# Mutating a minibinder against endoribonuclease YbeY

The target was endoribonuclease YbeY from Mycoplasmatota.

Target sequence: MENNLNLCNQTNYRFRYKKDFQNILDEIALFFKEKLPLELDLNIVDNILIKKISKQYYKKDKETDVLSFPSELANMKNALGFFHIGEIFLNYEKVILQAKEYNHSLKREFCYLFTHGIIHLYGYDHVKENEAKEMNAIVESIMQKLNIKRRK

Starting binder sequence: NPELAALERLAARLQFRLDILGGQIEASGGRDPEVIDNYESFQSRHDRIEAAADQLRREIARAAQ

Here is the predicted structure of the unmutated complex.
Amino acid sequence: MENNLNLCNQTNYRFRYKKDFQNILDEIALFFKEKLPLELDLNIVDNILIKKISKQYYKKDKETDVLSFPSELANMKNALGFFHIGEIFLNYEKVILQAKEYNHSLKREFCYLFTHGIIHLYGYDHVKENEAKEMNAIVESIMQKLNIKRRK
Amino acid sequence: NPELAALERLAARLQFRLDILGGQIEASGGRDPEVIDNYESFQSRHDRIEAAADQLRREIARAAQ
């Protein structure tokens, strides 16, 4: 079973973590015991574009690190033969600032936000609202399993 | 049909991404294997979504007979 990460980099930033993100998607599929291949759309964006997207969909004109949109096709997964979980917009400019602020590597910060974004998408289909602590534990367990450490 | 509409909306978004990635392939002269990989991934997904939409259109047409 092959999970698919569909990457579109809408910036000039040299994004280097596609393989790490594929590994994260694979670990998420194992964690949730998924029986269908996962499909996820990932967009690398900047402050300008994510602010525009946030204003359009949330009516909020702000810069944020990640936006996650659940799939309209989740309830069709058996008919489709794959599970489209949704779409993530990841703001590389905010990630760089946050990695510096938290003294994390860029790899760690990108991977943390990506994983957290996927777990949020699961809250609409598999994971319920009582899970804030559980979400953090899931994210950290995936980071640990892939040897993606907090440190410097 | 709301399911067909959802498939058609996704197909349109995938086509928009293919246009972006296609431009990036041309800008790099076909020398960036990661962009080509990304284009092929979106193309494969677009093909699967179009096939699902076609199947659903046939089912809707058959039910109308």

Every structure and binding outcome described here came from computation, and none was measured.

## 1. L7R

We begin with L7R, in the binder's first helix, which was predicted to bind far worse than the starting design. The leucine had rested against the target's L73 and M76, whereas the mutant could not be placed reliably on the target. A charged side chain was probably a poor match for that greasy patch.

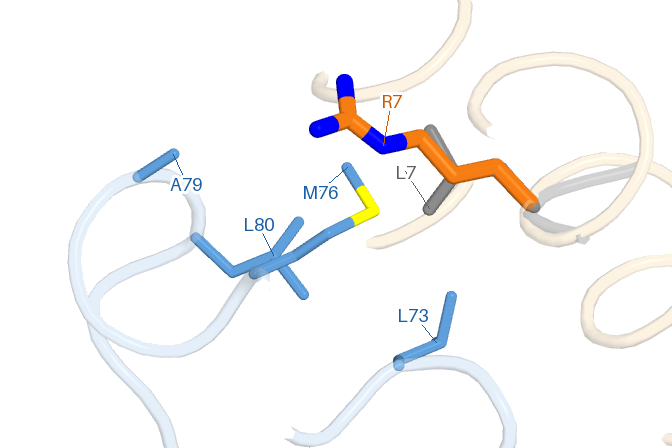
L7R laid onto the parent's pose near target L73, M76, A79 and L80, with the old side chain gray, the new one orange and target residues blue. Dashes in these pictures mark polar contacts in a single prediction; the text counts only contacts that most of the models share.

## 2. D37E

D37E, in the second helix, scored above the parent. The aspartate had only grazed the target's K18, but glutamate, longer by one methylene, formed a salt bridge with it. That extra reach plausibly explained the gain, and this mutant became the parent.

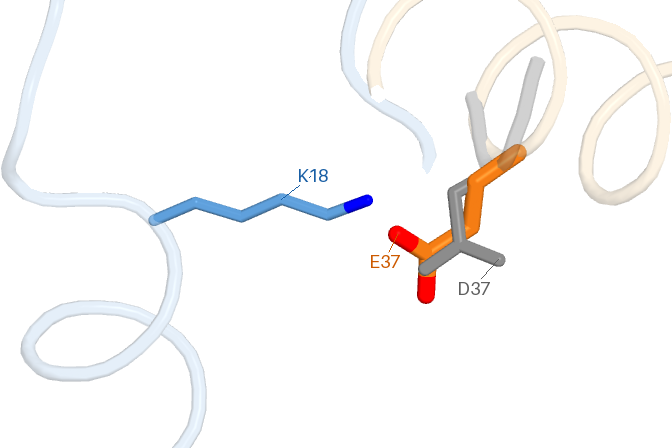
D37E beside target K18.

## 3. F42L

The predicted effect of F42L, also in the second helix, was strongly negative. The phenylalanine had lain across the target's N6, L7 and C8, a stretch of strand, and with leucine no convincing complex emerged. Being hydrophobic was apparently not enough here; the broad, flat ring seemed to matter.

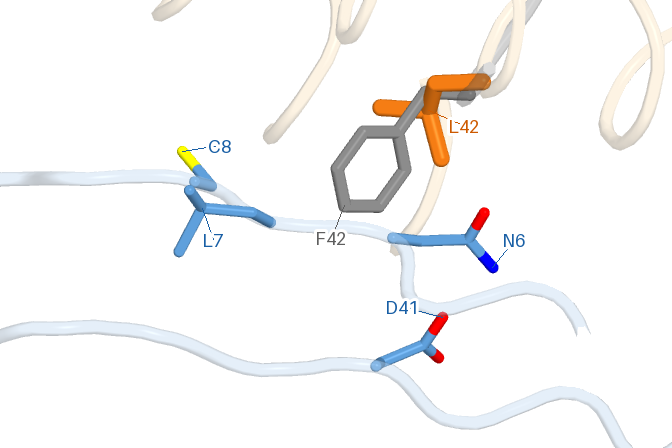
F42L with target N6, L7, C8 and D41.

## 4. E34R

E34R was expected to be a much weaker binder. The second-helix glutamate had made only glancing contact with the target's L7 and K18, yet the arginine mutant had no dependable binding pose. Such light contacts explained little, although a positive charge near target K18 may have been repelled.

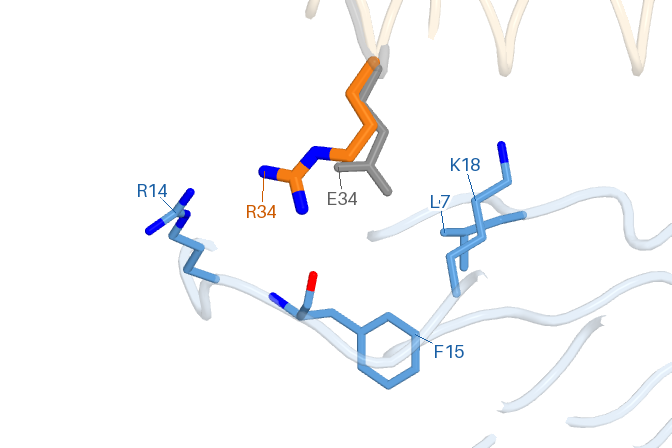
E34R laid onto the parent's pose near target L7, R14, F15 and K18.

## 5. R17N

R17N, in the first helix, was predicted to bind far better. The arginine had packed against the target's C8 and N43, hydrogen-bonded to N43 and formed a salt bridge with E87. Asparagine kept only the C8 contact. Elsewhere, binder R48 gained a hydrogen bond to the backbone of target L80 and packing against F82, while binder R13 lost its salt bridge to target E72.

Why would giving up contacts help? Perhaps the shorter side chain let the helices settle more comfortably, though the contacts alone did not establish this. The mutation was carried forward.

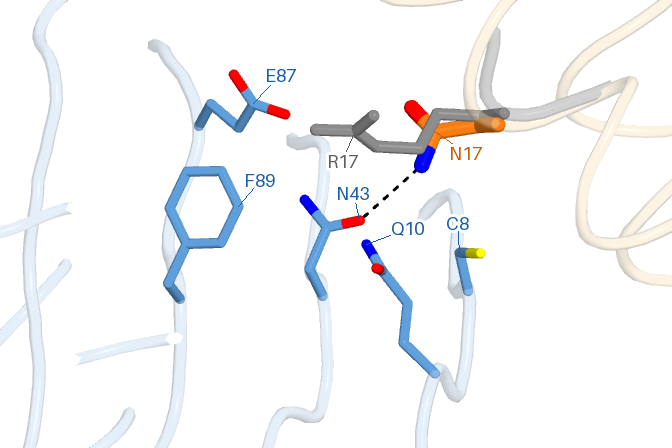
R17N among target C8, Q10, N43, E87 and F89.

## 6. E3D

Near the binder's N-terminus, E3D scored about level with the parent. Both acids leaned on the target's M76, and aspartate added a hydrogen bond to its N75. That bond brought no evident benefit, so the glutamate stayed.

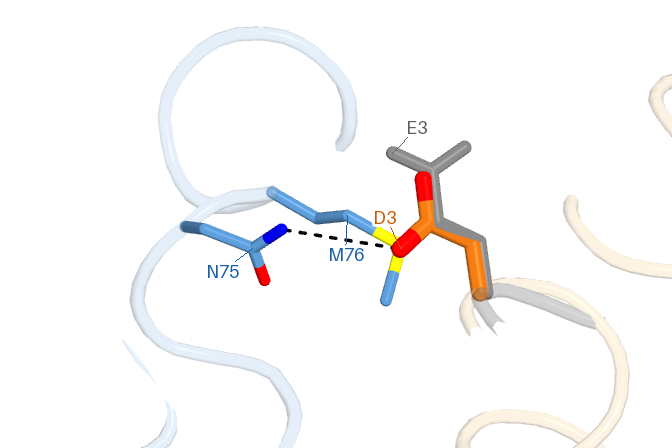
E3D next to target N75 and M76.

## 7. R13M

R13M was predicted to be harmful. From the first helix, the arginine had both packed against the target's E87 and paired with its charge. Methionine preserved the packing but could not make the salt bridge, which suggested that the positive charge was the useful part.

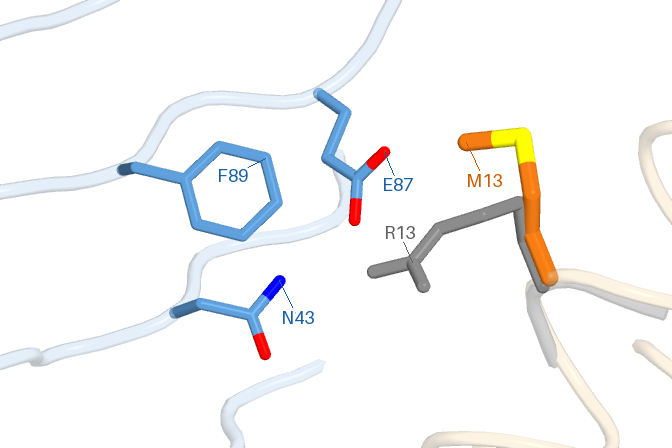
R13M with target N43, E87 and F89.

## 8. L10E

L10E, in the first helix, was predicted to be harmless, though no improvement. The leucine had touched the target's L73 and H84; glutamate kept L73 but brought a negative charge close to target D41. Meanwhile, binder R13 gained a salt bridge to target E72, and binder R45 gained one to D41 while shifting its packing from E39 to H84. These changes may have offset the repulsion. The parent was retained.

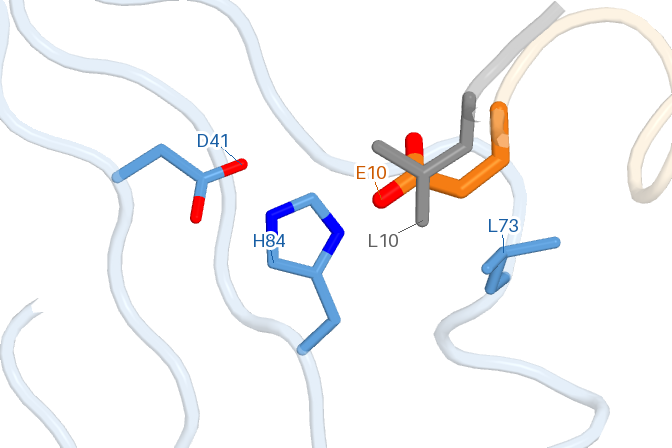
L10E near target D41, L73 and H84.

## 9. Q24Y

Q24Y scored below the parent. The glutamine, late in the first helix, had hydrogen-bonded to the backbone of target N9, whereas tyrosine merely brushed N9, Q10 and T11. The ring apparently offered too little packing to replace a well-placed polar contact.

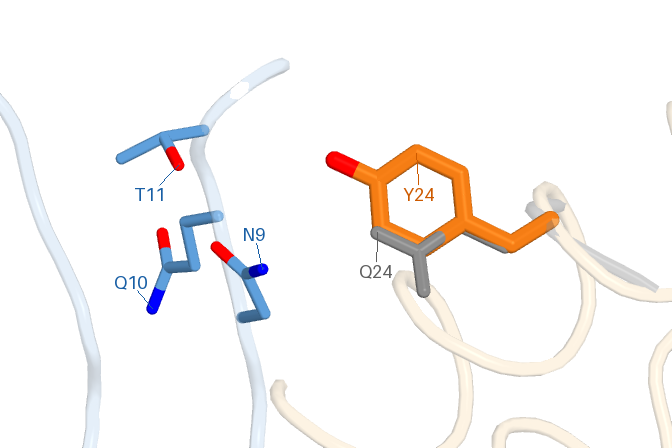
Q24Y alongside target N9, Q10 and T11.

## 10. F42T

F42T was expected to be a weaker binder. In this parent the phenylalanine covered the target's N6, L7, C8 and D41, while threonine hardly reached even N6. Binder R45 and R48 gained salt bridges to target D41 and E39, respectively, but both left F82, and R48 lost its bond to the L80 backbone. The new charge pairs did not seem to make up for the missing ring.

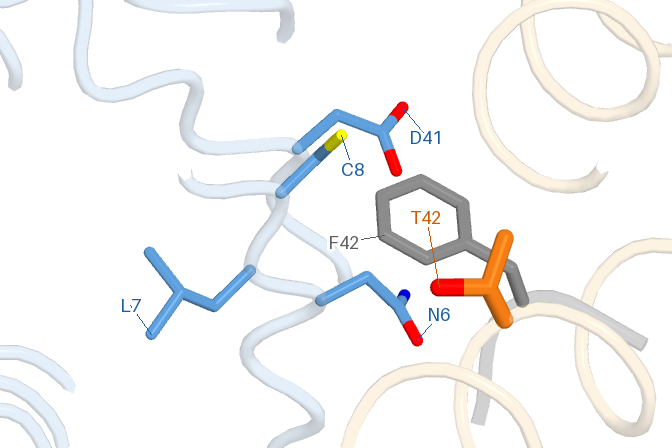
F42T with target N6, L7, C8 and D41.

## 11. F42K

F42K was predicted to bind far worse. Of the ring's partners, lysine kept only target C8, adding a hydrogen bond to N43, and the whole binder shifted. Binder L10 moved from target L73 to E87, binder R13 met target Y57 and F69, and binder N17 and I20 came away from target C8. Together with leucine and threonine, this suggested that the aromatic ring anchored the pose.

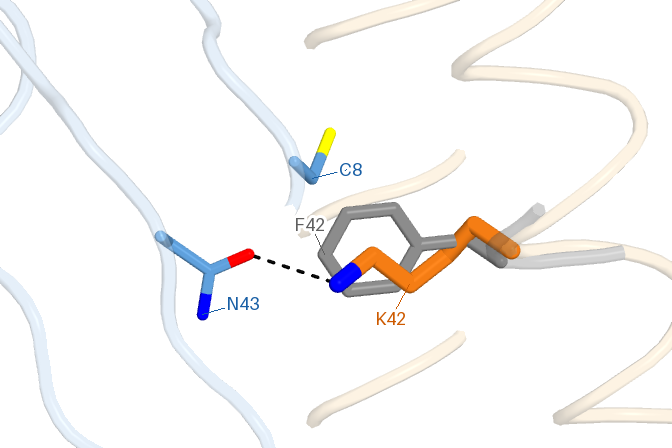
F42K near target C8 and N43, with the old binder laid onto the new pose.

## 12. R45S

The predicted effect of R45S, in the second helix, was positive. The arginine had packed against the target's E39 and F82 and formed a salt bridge with E39. Serine instead hydrogen-bonded to target N4, N6 and E39. Binder R48 took over the salt bridge to E39, giving up its bond to the target's L80 backbone. Either the new hydrogen bonds or the removal of the arginine could have helped. This mutant became the parent.

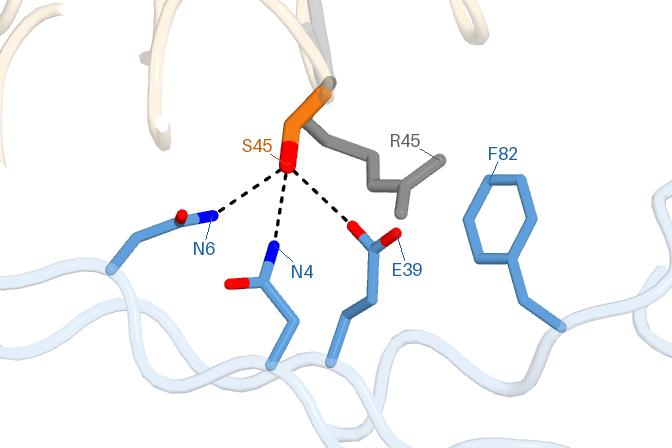
R45S among target N4, N6, E39 and F82.

## 13. S45G

S45G was predicted to bind about as well as the parent. Glycine lost the serine's hydrogen bonds to target N4, N6 and E39 and made no lasting contact of its own. Binder S41 also lost its bond to target N4. These bonds therefore looked dispensable, and the earlier gain more likely came from removing arginine. Serine was kept.

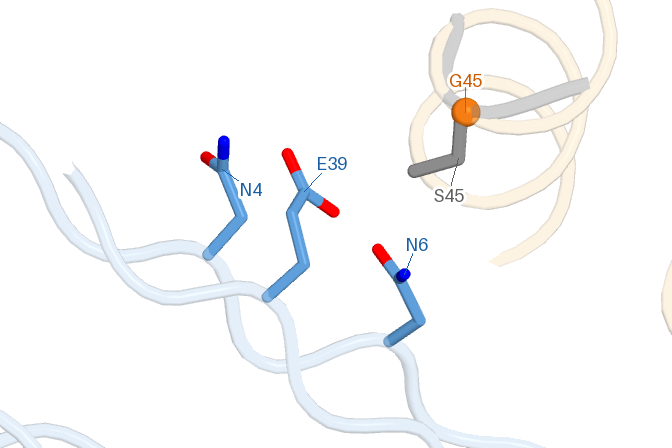
S45G facing target N4, N6 and E39.

## 14. E3D

Tried again on the current parent, E3D had an essentially neutral predicted effect. Aspartate touched the target's M76 just as glutamate had, this time without the bond to N75. Either length seemed to serve, and the parent was unchanged.

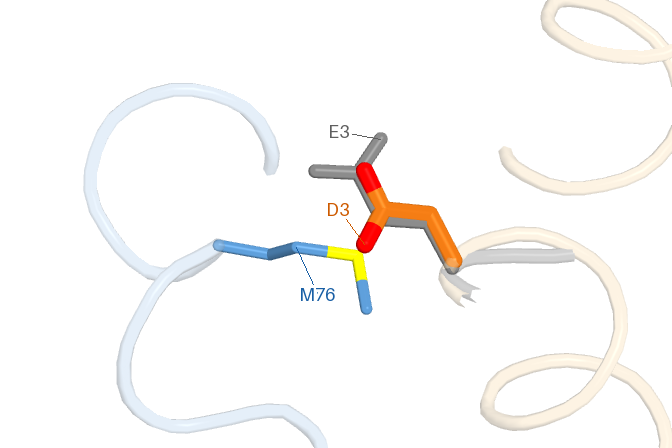
E3D against target M76.

## 15. S45K

S45K scored roughly the same as the parent and was not adopted. In place of serine's hydrogen bonds, lysine packed against the target's E39, D41 and H84, with a salt bridge to D41 and a hydrogen bond to H84. Binder A6 gained contact with target L73, while binder S41 lost its bond to target N4. So neither length nor positive charge alone explained arginine's poorer showing; its bulky guanidinium tip may have fitted less well.

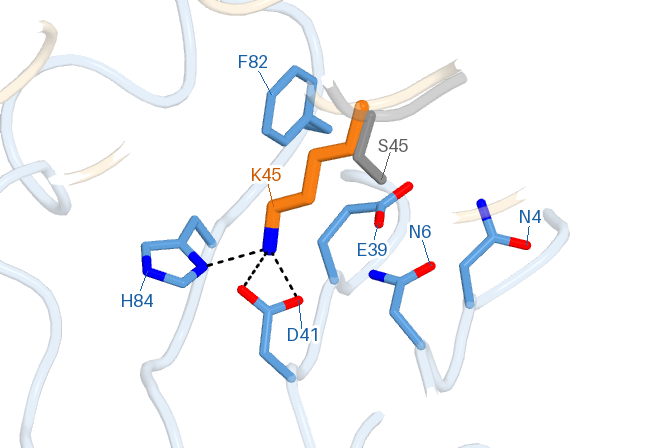
S45K with target N4, N6, E39, D41, F82 and H84.

## 16. E37D

The reversion E37D was predicted to be harmless. The salt bridge to target K18 gave way to a faint contact, yet the earlier advantage of glutamate did not reappear. Possibly the bridge mattered less once binder positions 17 and 45 had changed. Glutamate remained in the parent.

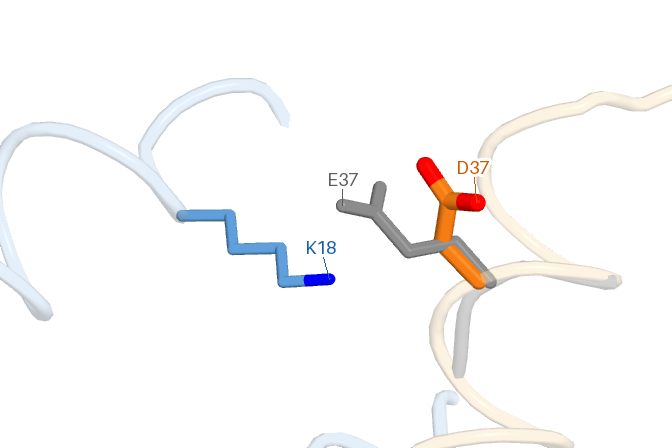
E37D beside target K18.

## 17. S41Q

S41Q was expected to be neither a stronger nor a weaker binder. The second-helix serine had hydrogen-bonded to the target's N4 and N6. Glutamine kept N4 and reached target K18 and the backbone of L5 instead of N6. One set of polar contacts seemed as good as the other, and serine stayed.

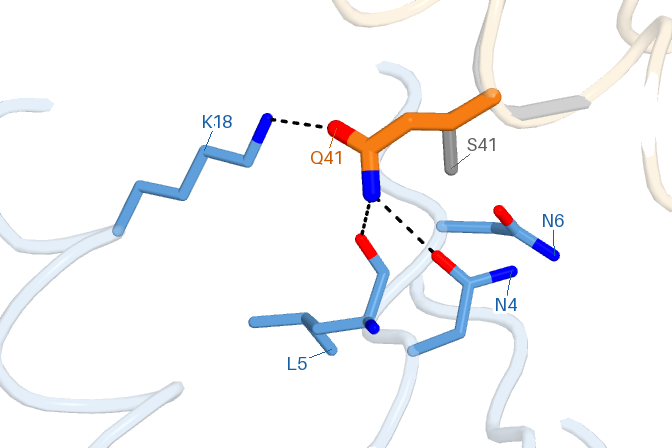
S41Q among target N4, L5, N6 and K18.

## 18. L10V

L10V scored on a par with the parent and was not kept. The smaller valine held on to target L73 but lost H84, while binder R9 and I49 gained packing against target E72 and L73, respectively. As with glutamate at this position, the H84 contact appeared expendable.

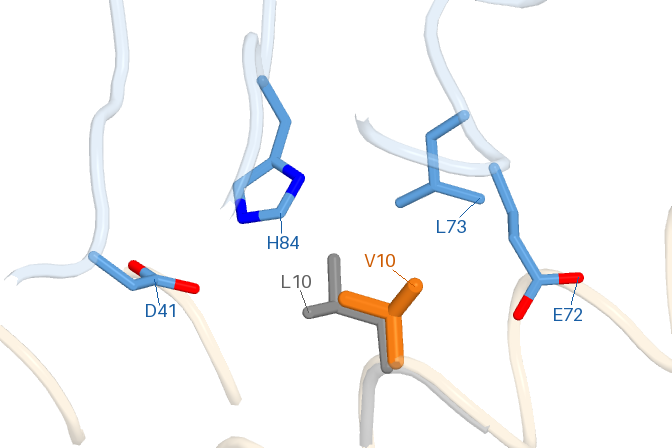
L10V near target D41, E72, L73 and H84.

## The resulting design

The best design overall was R17N/D37E/R45S. It was predicted to bind far better than the starting design, with a confidently modelled interface.

Final binder sequence: NPELAALERLAARLQFNLDILGGQIEASGGRDPEVIENYESFQSSHDRIEAAADQLRREIARAAQ

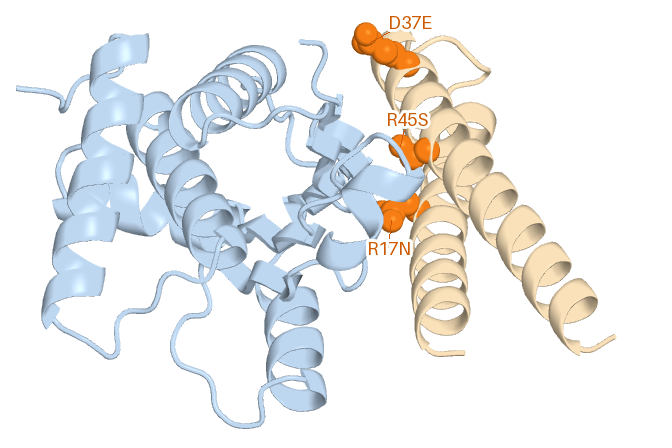
The whole final complex, with the target pale blue, the binder pale orange and the side chains that differ from the start as orange spheres.

## What the predictions favored

Above all, the predictions favored keeping two hydrophobic contacts. Binder F42 covered the target's N6, L7, C8 and D41, and leucine, threonine and lysine all fell short of its aromatic ring. Binder L7 met target L73 and M76, where arginine was strongly disfavored. Binder I20 and L21 on target C8, and I49 on target F82, added packing but were never varied.

Among the polar contacts, the predictions favored a positive residue at binder position 13, opposite target E87, and glutamine over tyrosine at 24, against the backbone of target N9. Near target K18, they favored glutamate over arginine at binder position 34. Glutamate at 37 helped early on but later proved interchangeable with aspartate.

Arginine was best avoided at binder positions 17 and 45, despite the salt bridges it made. The shorter asparagine was preferred at 17, while serine, glycine and lysine did about equally well at 45. Binder positions 3, 10 and 41 tolerated the changes tried. In these predictions, the target favored intact hydrophobic anchors and a few well-placed polar groups, and extra hydrogen bonds or salt bridges did not reliably help.